The site on this CheW domain protein from Deinococcus posed a mixed chemical problem. Its strands offered leucine and valine side chains that favor burial, interspersed with charged groups and backbone that need polar partners or water. An antibody Fv had to accommodate both.

Target sequence: MAERLLLFRYKGEVLGLPAPLSREVIELDQVAPLPGSRGGLAGLVAASGQARPLLDLHRLAGLPRHQASLGLVAQVGEELLVFPMDEVVGNLTAEETLTTSEMISAPQDTGDYRLDFKVRVINPGVLSSTLQARLTPV

Starting design: VH: EVQLQQSGAELARPGASVKLSCKASGYTLTDHSIQWVKQRPGQGLEWIGAIDPYFDFTRYIQNFKGKATLTADKSSSTAYMQLSSLASEDSAVYYCARSRSLSSPRALEYWGQGTSVTVSS VL: DIVMTQSPASLSMAIGEKVTIRCITSTDVGNYLNWYQQKPGEPPKLLISEATKLAPGVPSRFSSSGYGTDFVFTIENMLSEDVADYYCLQYKNNRGTFGGGTKLEIK

Backbone model:
Amino acid sequence: MAERLLLFRYKGEVLGLPAPLSREVIELDQVAPLPGSRGGLAGLVAASGQARPLLDLHRLAGLPRHQASLGLVAQVGEELLVFPMDEVVGNLTAEETLTTSEMISAPQDTGDYRLDFKVRVINPGVLSSTLQARLTPV
Amino acid sequence: EVQLQQSGAELARPGASVKLSCKASGYTLTDHSIQWVKQRPGQGLEWIGAIDPYFDFTRYIQNFKGKATLTADKSSSTAYMQLSSLASEDSAVYYCARSRSLSSPRALEYWGQGTSVTVSS
Amino acid sequence: DIVMTQSPASLSMAIGEKVTIRCITSTDVGNYLNWYQQKPGEPPKLLISEATKLAPGVPSRFSSSGYGTDFVFTIENMLSEDVADYYCLQYKNNRGTFGGGTKLEIK
Repeated sequence: MAERLLLFRYKGEVLGLPAPLSREVIELDQVAPLPGSRGGLAGLVAASGQARPLLDLHRLAGLPRHQASLGLVAQVGEELLVFPMDEVVGNLTAEETLTTSEMISAPQDTGDYRLDFKVRVINPGVLSSTLQARLTPV
Repeated sequence: EVQLQQSGAELARPGASVKLSCKASGYTLTDHSIQWVKQRPGQGLEWIGAIDPYFDFTRYIQNFKGKATLTADKSSSTAYMQLSSLASEDSAVYYCARSRSLSSPRALEYWGQGTSVTVSS
Repeated sequence: DIVMTQSPASLSMAIGEKVTIRCITSTDVGNYLNWYQQKPGEPPKLLISEATKLAPGVPSRFSSSGYGTDFVFTIENMLSEDVADYYCLQYKNNRGTFGGGTKLEIK
């Protein structure tokens, strides 16, 4: 069964998240800083009526430092988290399952020869475990 | 194969509302955004806003906040734009458009035929 | 919102001449700029995306250059079929703004 990925762009990179985990898109107008926070988070943003953690993709996965204008709200484990992004690219149904054992993969071919980009696949389980291991309570 | 079929011309009175439709075929509506563009008679193009139907996420240029409301219906494969509080400056042709591909998500290649809205004077 | 300044507003050219149209943006839009052609009674047609990328089926006499705030669109060897209105569109930050347009006519 082909897996649907929600594709989004972050500083020229295309990232893919399993589409069912994606909940909403928000604008990142105001980001509340997290005093005493360590690794992985850039701050808090309002989403779905609550303050939600905004991820720091540079600190989590070594992606370029970048101040994105949008956020993708997604279910990761028990939490709603926000991925910074520049745009929604669209939905991709891969011919074969794109997976990774890493939190965020190196760029992979999509399996669709009509497309001229590669995708970094997000592993939500590894991401959830990484955040639980790294985070200090706010 | 990708086609955007827009609803027919609208005649409305000042202060009324109209709801324009844009029926998509040849693809799954939620895979791509739909953007809307205004063109008054003899005038240039004006970008209104866009909807990502998968999330119902909308965005508008400032002049159309409160004027235009974008929605989408997956079951009918149709995007909608409602224009409220119509005035003479809202008389125009309104286009819906979709990007060429996921590789060029903002390169609008597929355009509807346009819907003419006339607000009576 | 990003302000677009497109020039000239109109242009009369003879067949075979070079057409130059310019767009200047109020802020850096990178390569997030498209060029469109529109003939009377028709919807716009995409000519160039990502500032320089020629759309499929568009003749090579069309080209564009630029990055950031200053963009130039060129038609080499104008043909009668190129009579149209031309627009730039920036689309940075998921919001678009069209330039004011350029009406291209035969001299």

All structures and outcomes here were computed, and none was tested experimentally. Numbering runs sequentially along each chain, not by an antibody scheme. Binder residues are marked VH or VL, and unmarked residues are the target's. Each design was built on the incumbent, the best so far, and compared with it.

## Design 1: VH 103 and 106

With threonine in place of VH Ser103 and tryptophan in place of VH Arg106, predicted affinity fell far below the incumbent's. The serine had hydrogen-bonded to Asp116 and touched Phe117, while the arginine had formed a salt bridge with Glu87. Losing that charge pair may have mattered, but the variant could not be placed reliably, and neither substitution could be singled out.

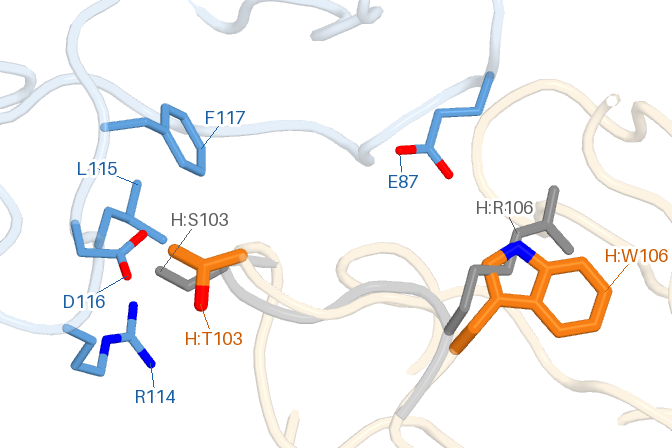
VH Ser103 to threonine and VH Arg106 to tryptophan near Glu87, Asp116 and Phe117, with old side chains gray, new ones orange and target residues blue. The close-ups each come from a single predicted structure, whose polar contacts are dashed; the text counts only contacts that most of the models share.

## Design 2: VH 103

Tyrosine in place of VH Ser103 left predicted binding essentially as it was. The ring lay against Leu115, giving up the serine's bonds to Asp116. VH Thr30 also lost its backbone hydrogen bond to Asn91, and VH Leu102 left Phe117. New packing perhaps offset these losses, and the serine stayed.

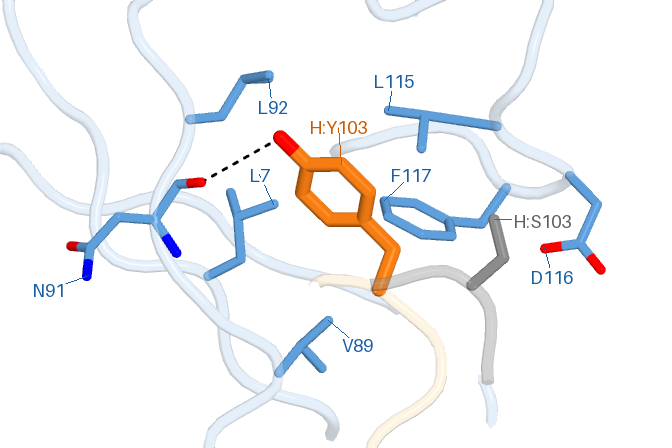
VH Ser103 to tyrosine, with Leu115, Asp116 and Phe117.

## Design 3: VH 52

The form with phenylalanine in place of VH Asp52 performed far better than the incumbent in the prediction. The aspartate had only grazed Val88, whereas the ring settled onto Leu6, Val88 and Gly90. A nonpolar patch was thus covered, presumably without the cost of stripping water from a carboxylate. Elsewhere, VH Asp31 gained contact with Asn91, VH Phe57 with Leu70 and VH Leu102 with Leu92. This design became the incumbent.

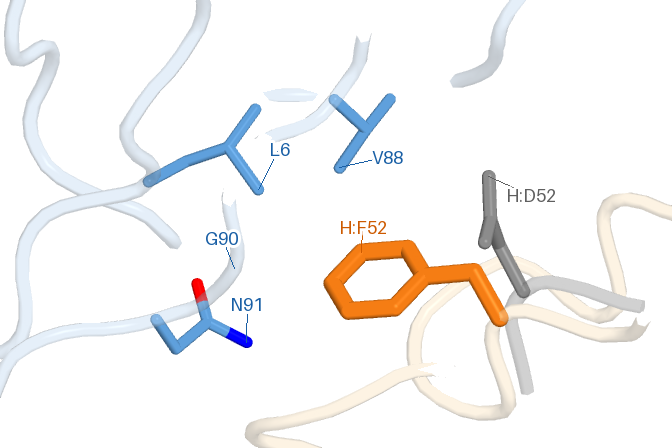
VH Asp52 to phenylalanine, with Leu6, Val88 and Gly90.

## Design 4: VH 52

Arginine in place of VH Phe52 was modeled next, and it appeared to impair binding severely. It touched Val88 and hydrogen-bonded to its backbone, but left Leu6 and Gly90. A new salt bridge from VH Arg59 to Glu27 did not compensate. Like the original aspartate, a charged side chain seemed ill suited to this patch.

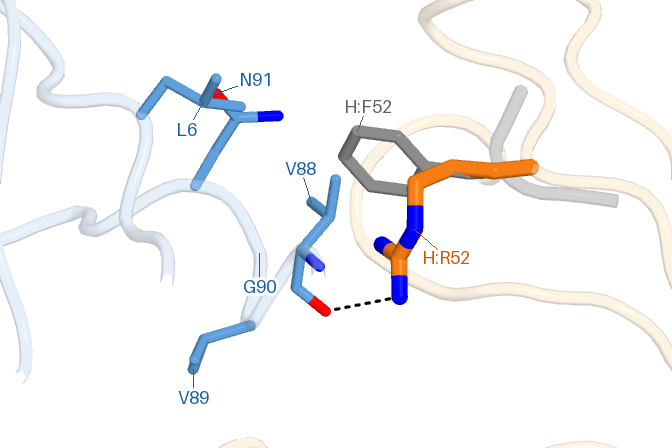
VH Phe52 to arginine, with Leu6, Val88 and Gly90.

## Design 5: VH 109

Methionine in place of VH Glu109 was a predicted improvement on the incumbent. Neither residue touched the target consistently. VL Asn94 gained contact with Glu87, while VH Arg106 approached the similarly charged Arg9, normally an unfavorable pairing. These contacts did not explain the gain, which may have been indirect. The methionine was carried forward.

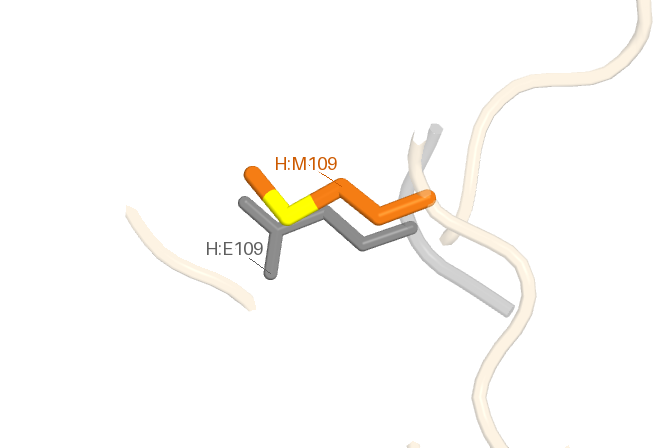
VH Glu109 to methionine, with no target residue close enough to draw.

## Design 6: VH 55 and 105

With leucine in place of VH Phe55 and valine in place of VH Pro105, predicted affinity rose above the incumbent's. The leucine kept Leu6 and Ser22, exchanging Val25 and Leu72 for Arg23, and neighboring VH Tyr54 reached Leu6. The valine rested on Val89, as the proline had. A smaller side chain may have let CDR-H2 settle, or removing proline may have relaxed CDR-H3. The two effects could not be separated, and both substitutions were retained.

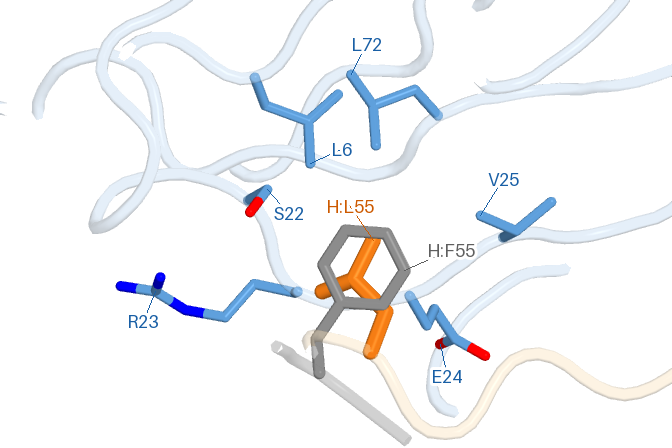
VH Phe55 to leucine, with Leu6, Ser22, Arg23, Val25 and Leu72.

## Design 7: VH 102

Tryptophan in place of VH Leu102 sharply reduced predicted binding. The indole kept the leucine's contacts with Val89, Gly90, Leu92, Leu115 and Phe117, and extended to Asn91 and Arg114. However, VH Thr30 and VH Asp31 lost contacts with Asn91, and VH Phe52 left Gly90. The bulk probably crowded neighboring loops, outweighing new hydrogen bonds from VL to Ser69 and Val88.

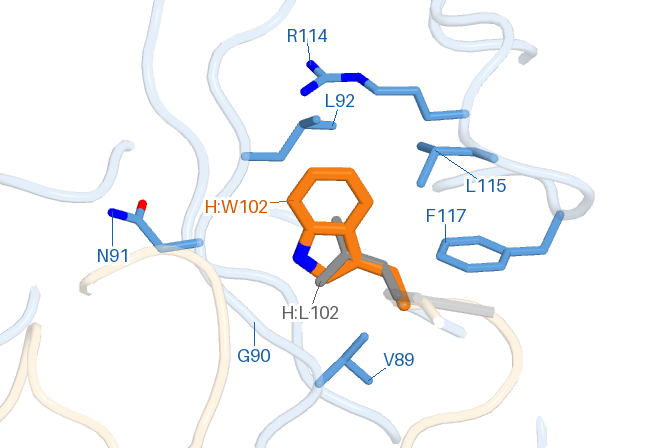
VH Leu102 to tryptophan, with Val89, Asn91, Leu92, Arg114 and Phe117.

## Design 8: VH 31 and 102

The form with valine in place of VH Asp31 and threonine in place of VH Leu102 was predicted to perform far worse than the incumbent. Valine still touched Asn91, but the backbone hydrogen bond there and the salt bridge to Arg4 were gone. Threonine abandoned the leucine's hydrophobic patch for Asp116, and the binder shifted on the target. Either loss could have been responsible.

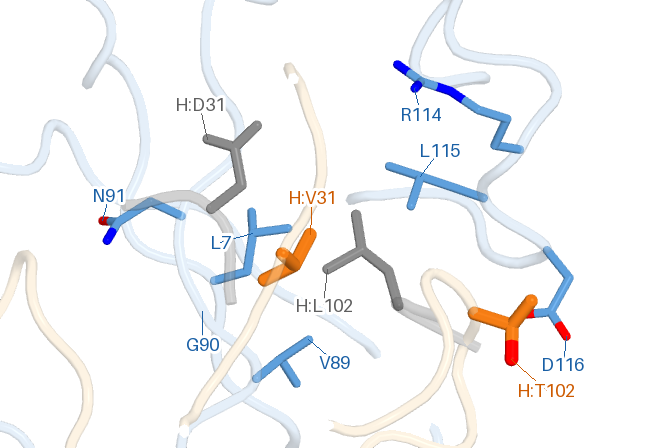
VH Leu102 to threonine and VH Asp31 to valine, the old binder overlaid on the new pose, with Val89, Asn91, Leu115 and Asp116.

## Design 9: VH 52 and VL 95

Glutamate in place of VH Phe52 was modeled with phenylalanine in place of VL Arg95, and the pair appeared to weaken binding greatly. Glutamate retained only Val88, while the new phenylalanine lost the salt bridge to Glu27 and found no steady partner. The result fitted an aversion to charge at VH 52, although this design did not isolate it.

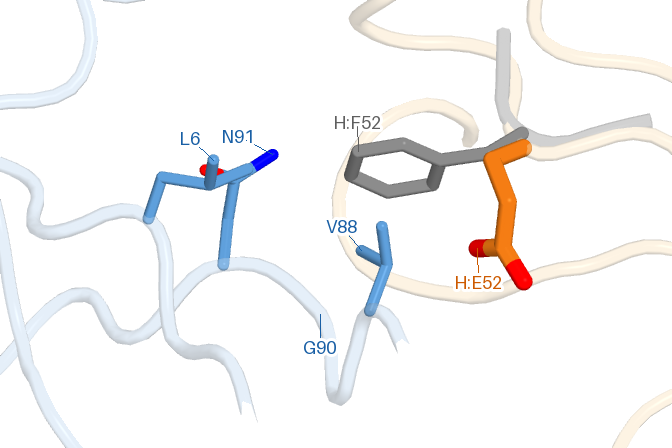
VH Phe52 to glutamate, with Leu6, Val88 and Gly90.

## Design 10: VH 102

Phenylalanine in place of VH Leu102 was a predicted regression from the incumbent, though milder than with tryptophan. It covered the leucine's patch and reached Asn91, where VH Thr30 and VH Asp31 again lost contacts. The penalty grew with ring size, suggesting that space here was limited.

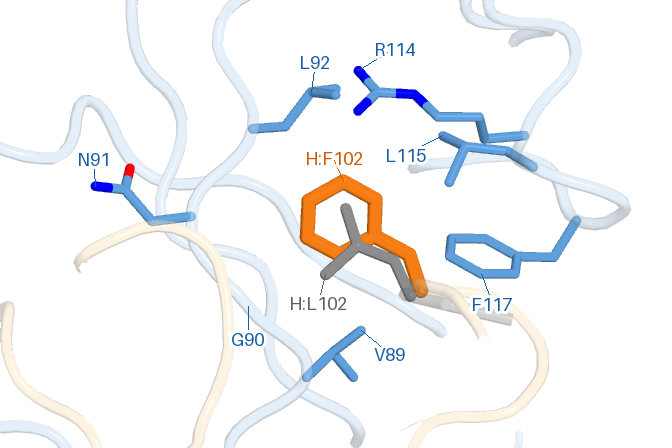
VH Leu102 to phenylalanine, with Val89, Asn91, Leu92 and Phe117.

## Design 11: VH 28 and 54

With serine in place of VH Thr28 and tryptophan in place of VH Tyr54, predicted affinity dropped steeply. The serine lost only a glancing contact with Arg4. The tyrosine had lain against Arg4, Leu6 and Ala19, hydrogen-bonding to the Ala19 backbone. The indole instead moved to Val88, Gly90 and Asn91, while VH Phe52 lost Gly90. This intrusion was the likelier cause, but was not tested alone.

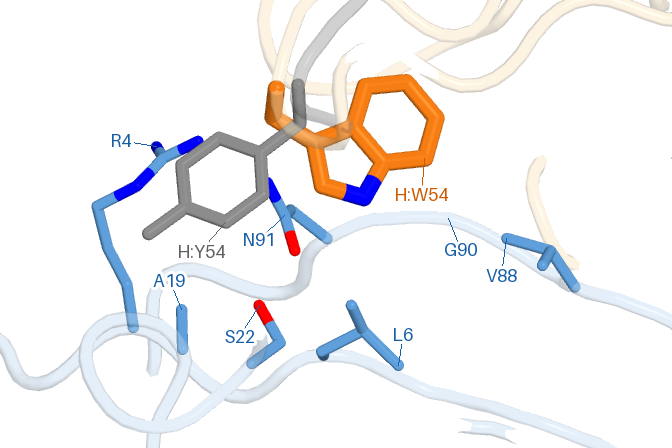
VH Tyr54 to tryptophan, with Leu6, Ala19, Val88, Gly90 and Asn91.

## Design 12: VH 57 and VL 94

Arginine in place of VH Phe57, together with histidine in place of VL Asn94, cut predicted binding heavily. Arginine traded packing on Val25, Leu70 and Val88 for a hydrogen bond to the Arg23 backbone. Histidine kept Glu87 but bonded to the backbone of Val88 instead of Asp86. VH Phe52 also lost Val88 and Gly90. Reduced nonpolar cover was a plausible cause, though either substitution could have contributed.

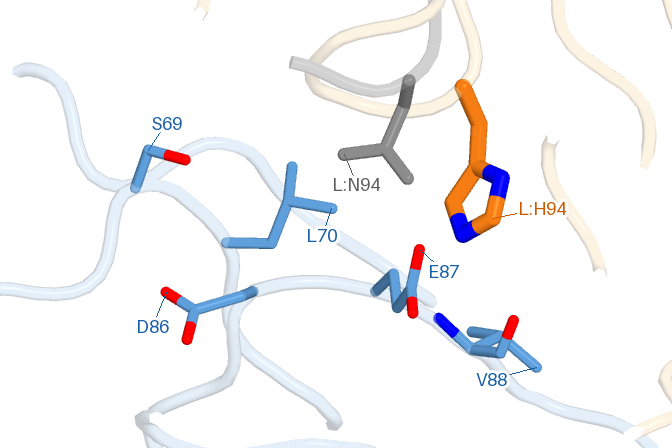
VL Asn94 to histidine, with Asp86, Glu87 and Val88.

## Design 13: VH 29 and 54

The form with phenylalanine in place of both VH Leu29 and VH Tyr54 was predicted to perform on a par with the incumbent. VH 29 had no steady target contact before or after. At VH 54, the ring kept Leu6 and Ala19 and exchanged Arg4 for Asn91, losing its hydrogen bond. The hydroxyl therefore seemed dispensable, but neither substitution was kept.

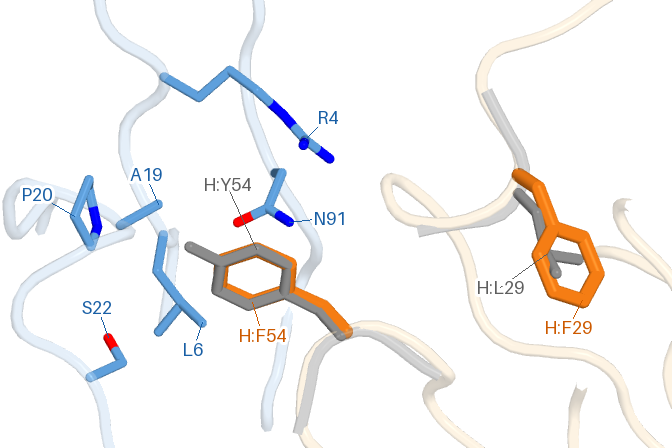
VH Tyr54 to phenylalanine and VH Leu29 to phenylalanine, with Arg4, Leu6, Ala19 and Asn91.

## Design 14: VL 95

Histidine in place of VL Arg95, when modeled, appeared to leave binding about the same. The salt bridge to Glu27 vanished without replacement, so it probably contributed little. This pointed further to the VH glutamate as the main liability in design 9. The arginine stayed.

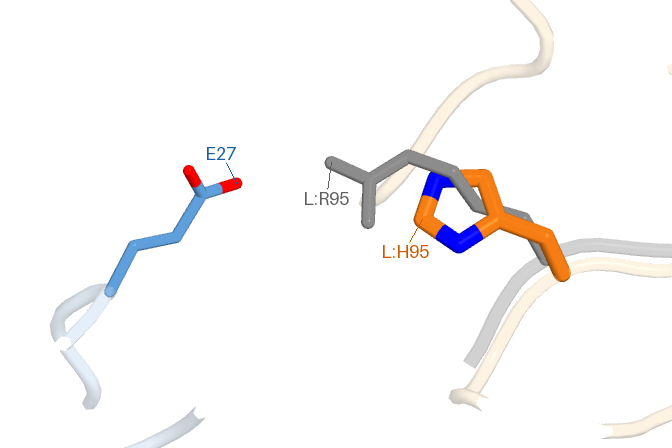
VL Arg95 to histidine, with Glu27.

## What the target wanted

Design 6 was the best overall, with a confidently modeled interface and far stronger predicted binding than the start. It carried VH Phe52, Leu55, Val105 and Met109 as its substitutions.

Final design: VH: EVQLQQSGAELARPGASVKLSCKASGYTLTDHSIQWVKQRPGQGLEWIGAIFPYLDFTRYIQNFKGKATLTADKSSSTAYMQLSSLASEDSAVYYCARSRSLSSVRALMYWGQGTSVTVSS VL: DIVMTQSPASLSMAIGEKVTIRCITSTDVGNYLNWYQQKPGEPPKLLISEATKLAPGVPSRFSSSGYGTDFVFTIENMLSEDVADYYCLQYKNNRGTFGGGTKLEIK

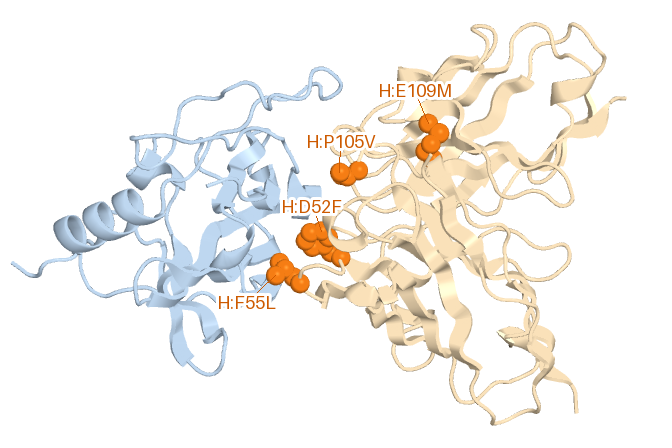
The final complex, target pale blue and binder pale orange, with side chains that differ from the start as orange spheres.

The predictions favored fitted nonpolar cover, above all phenylalanine at VH 52 over Leu6, Val88 and Gly90, and leucine at VH 102 between Val89 and Phe117. Less directly, they supported tyrosine or phenylalanine at VH 54, phenylalanine at VH 57, and VH Leu55 together with VH Val105. VH Met109 helped without any steady contact.

Among polar contacts, VH Asp31 with Arg4 and Asn91, and VH Arg106 with Glu87, looked prudent to keep, though neither was changed alone. VH Ser103 and VL Arg95 each tolerated a replacement. The predictions disfavored charge at VH 52, aromatic bulk at VH 102 and probably tryptophan at VH 54. Extra contacts did not make up for disturbing the fit around Gly90 and Asn91.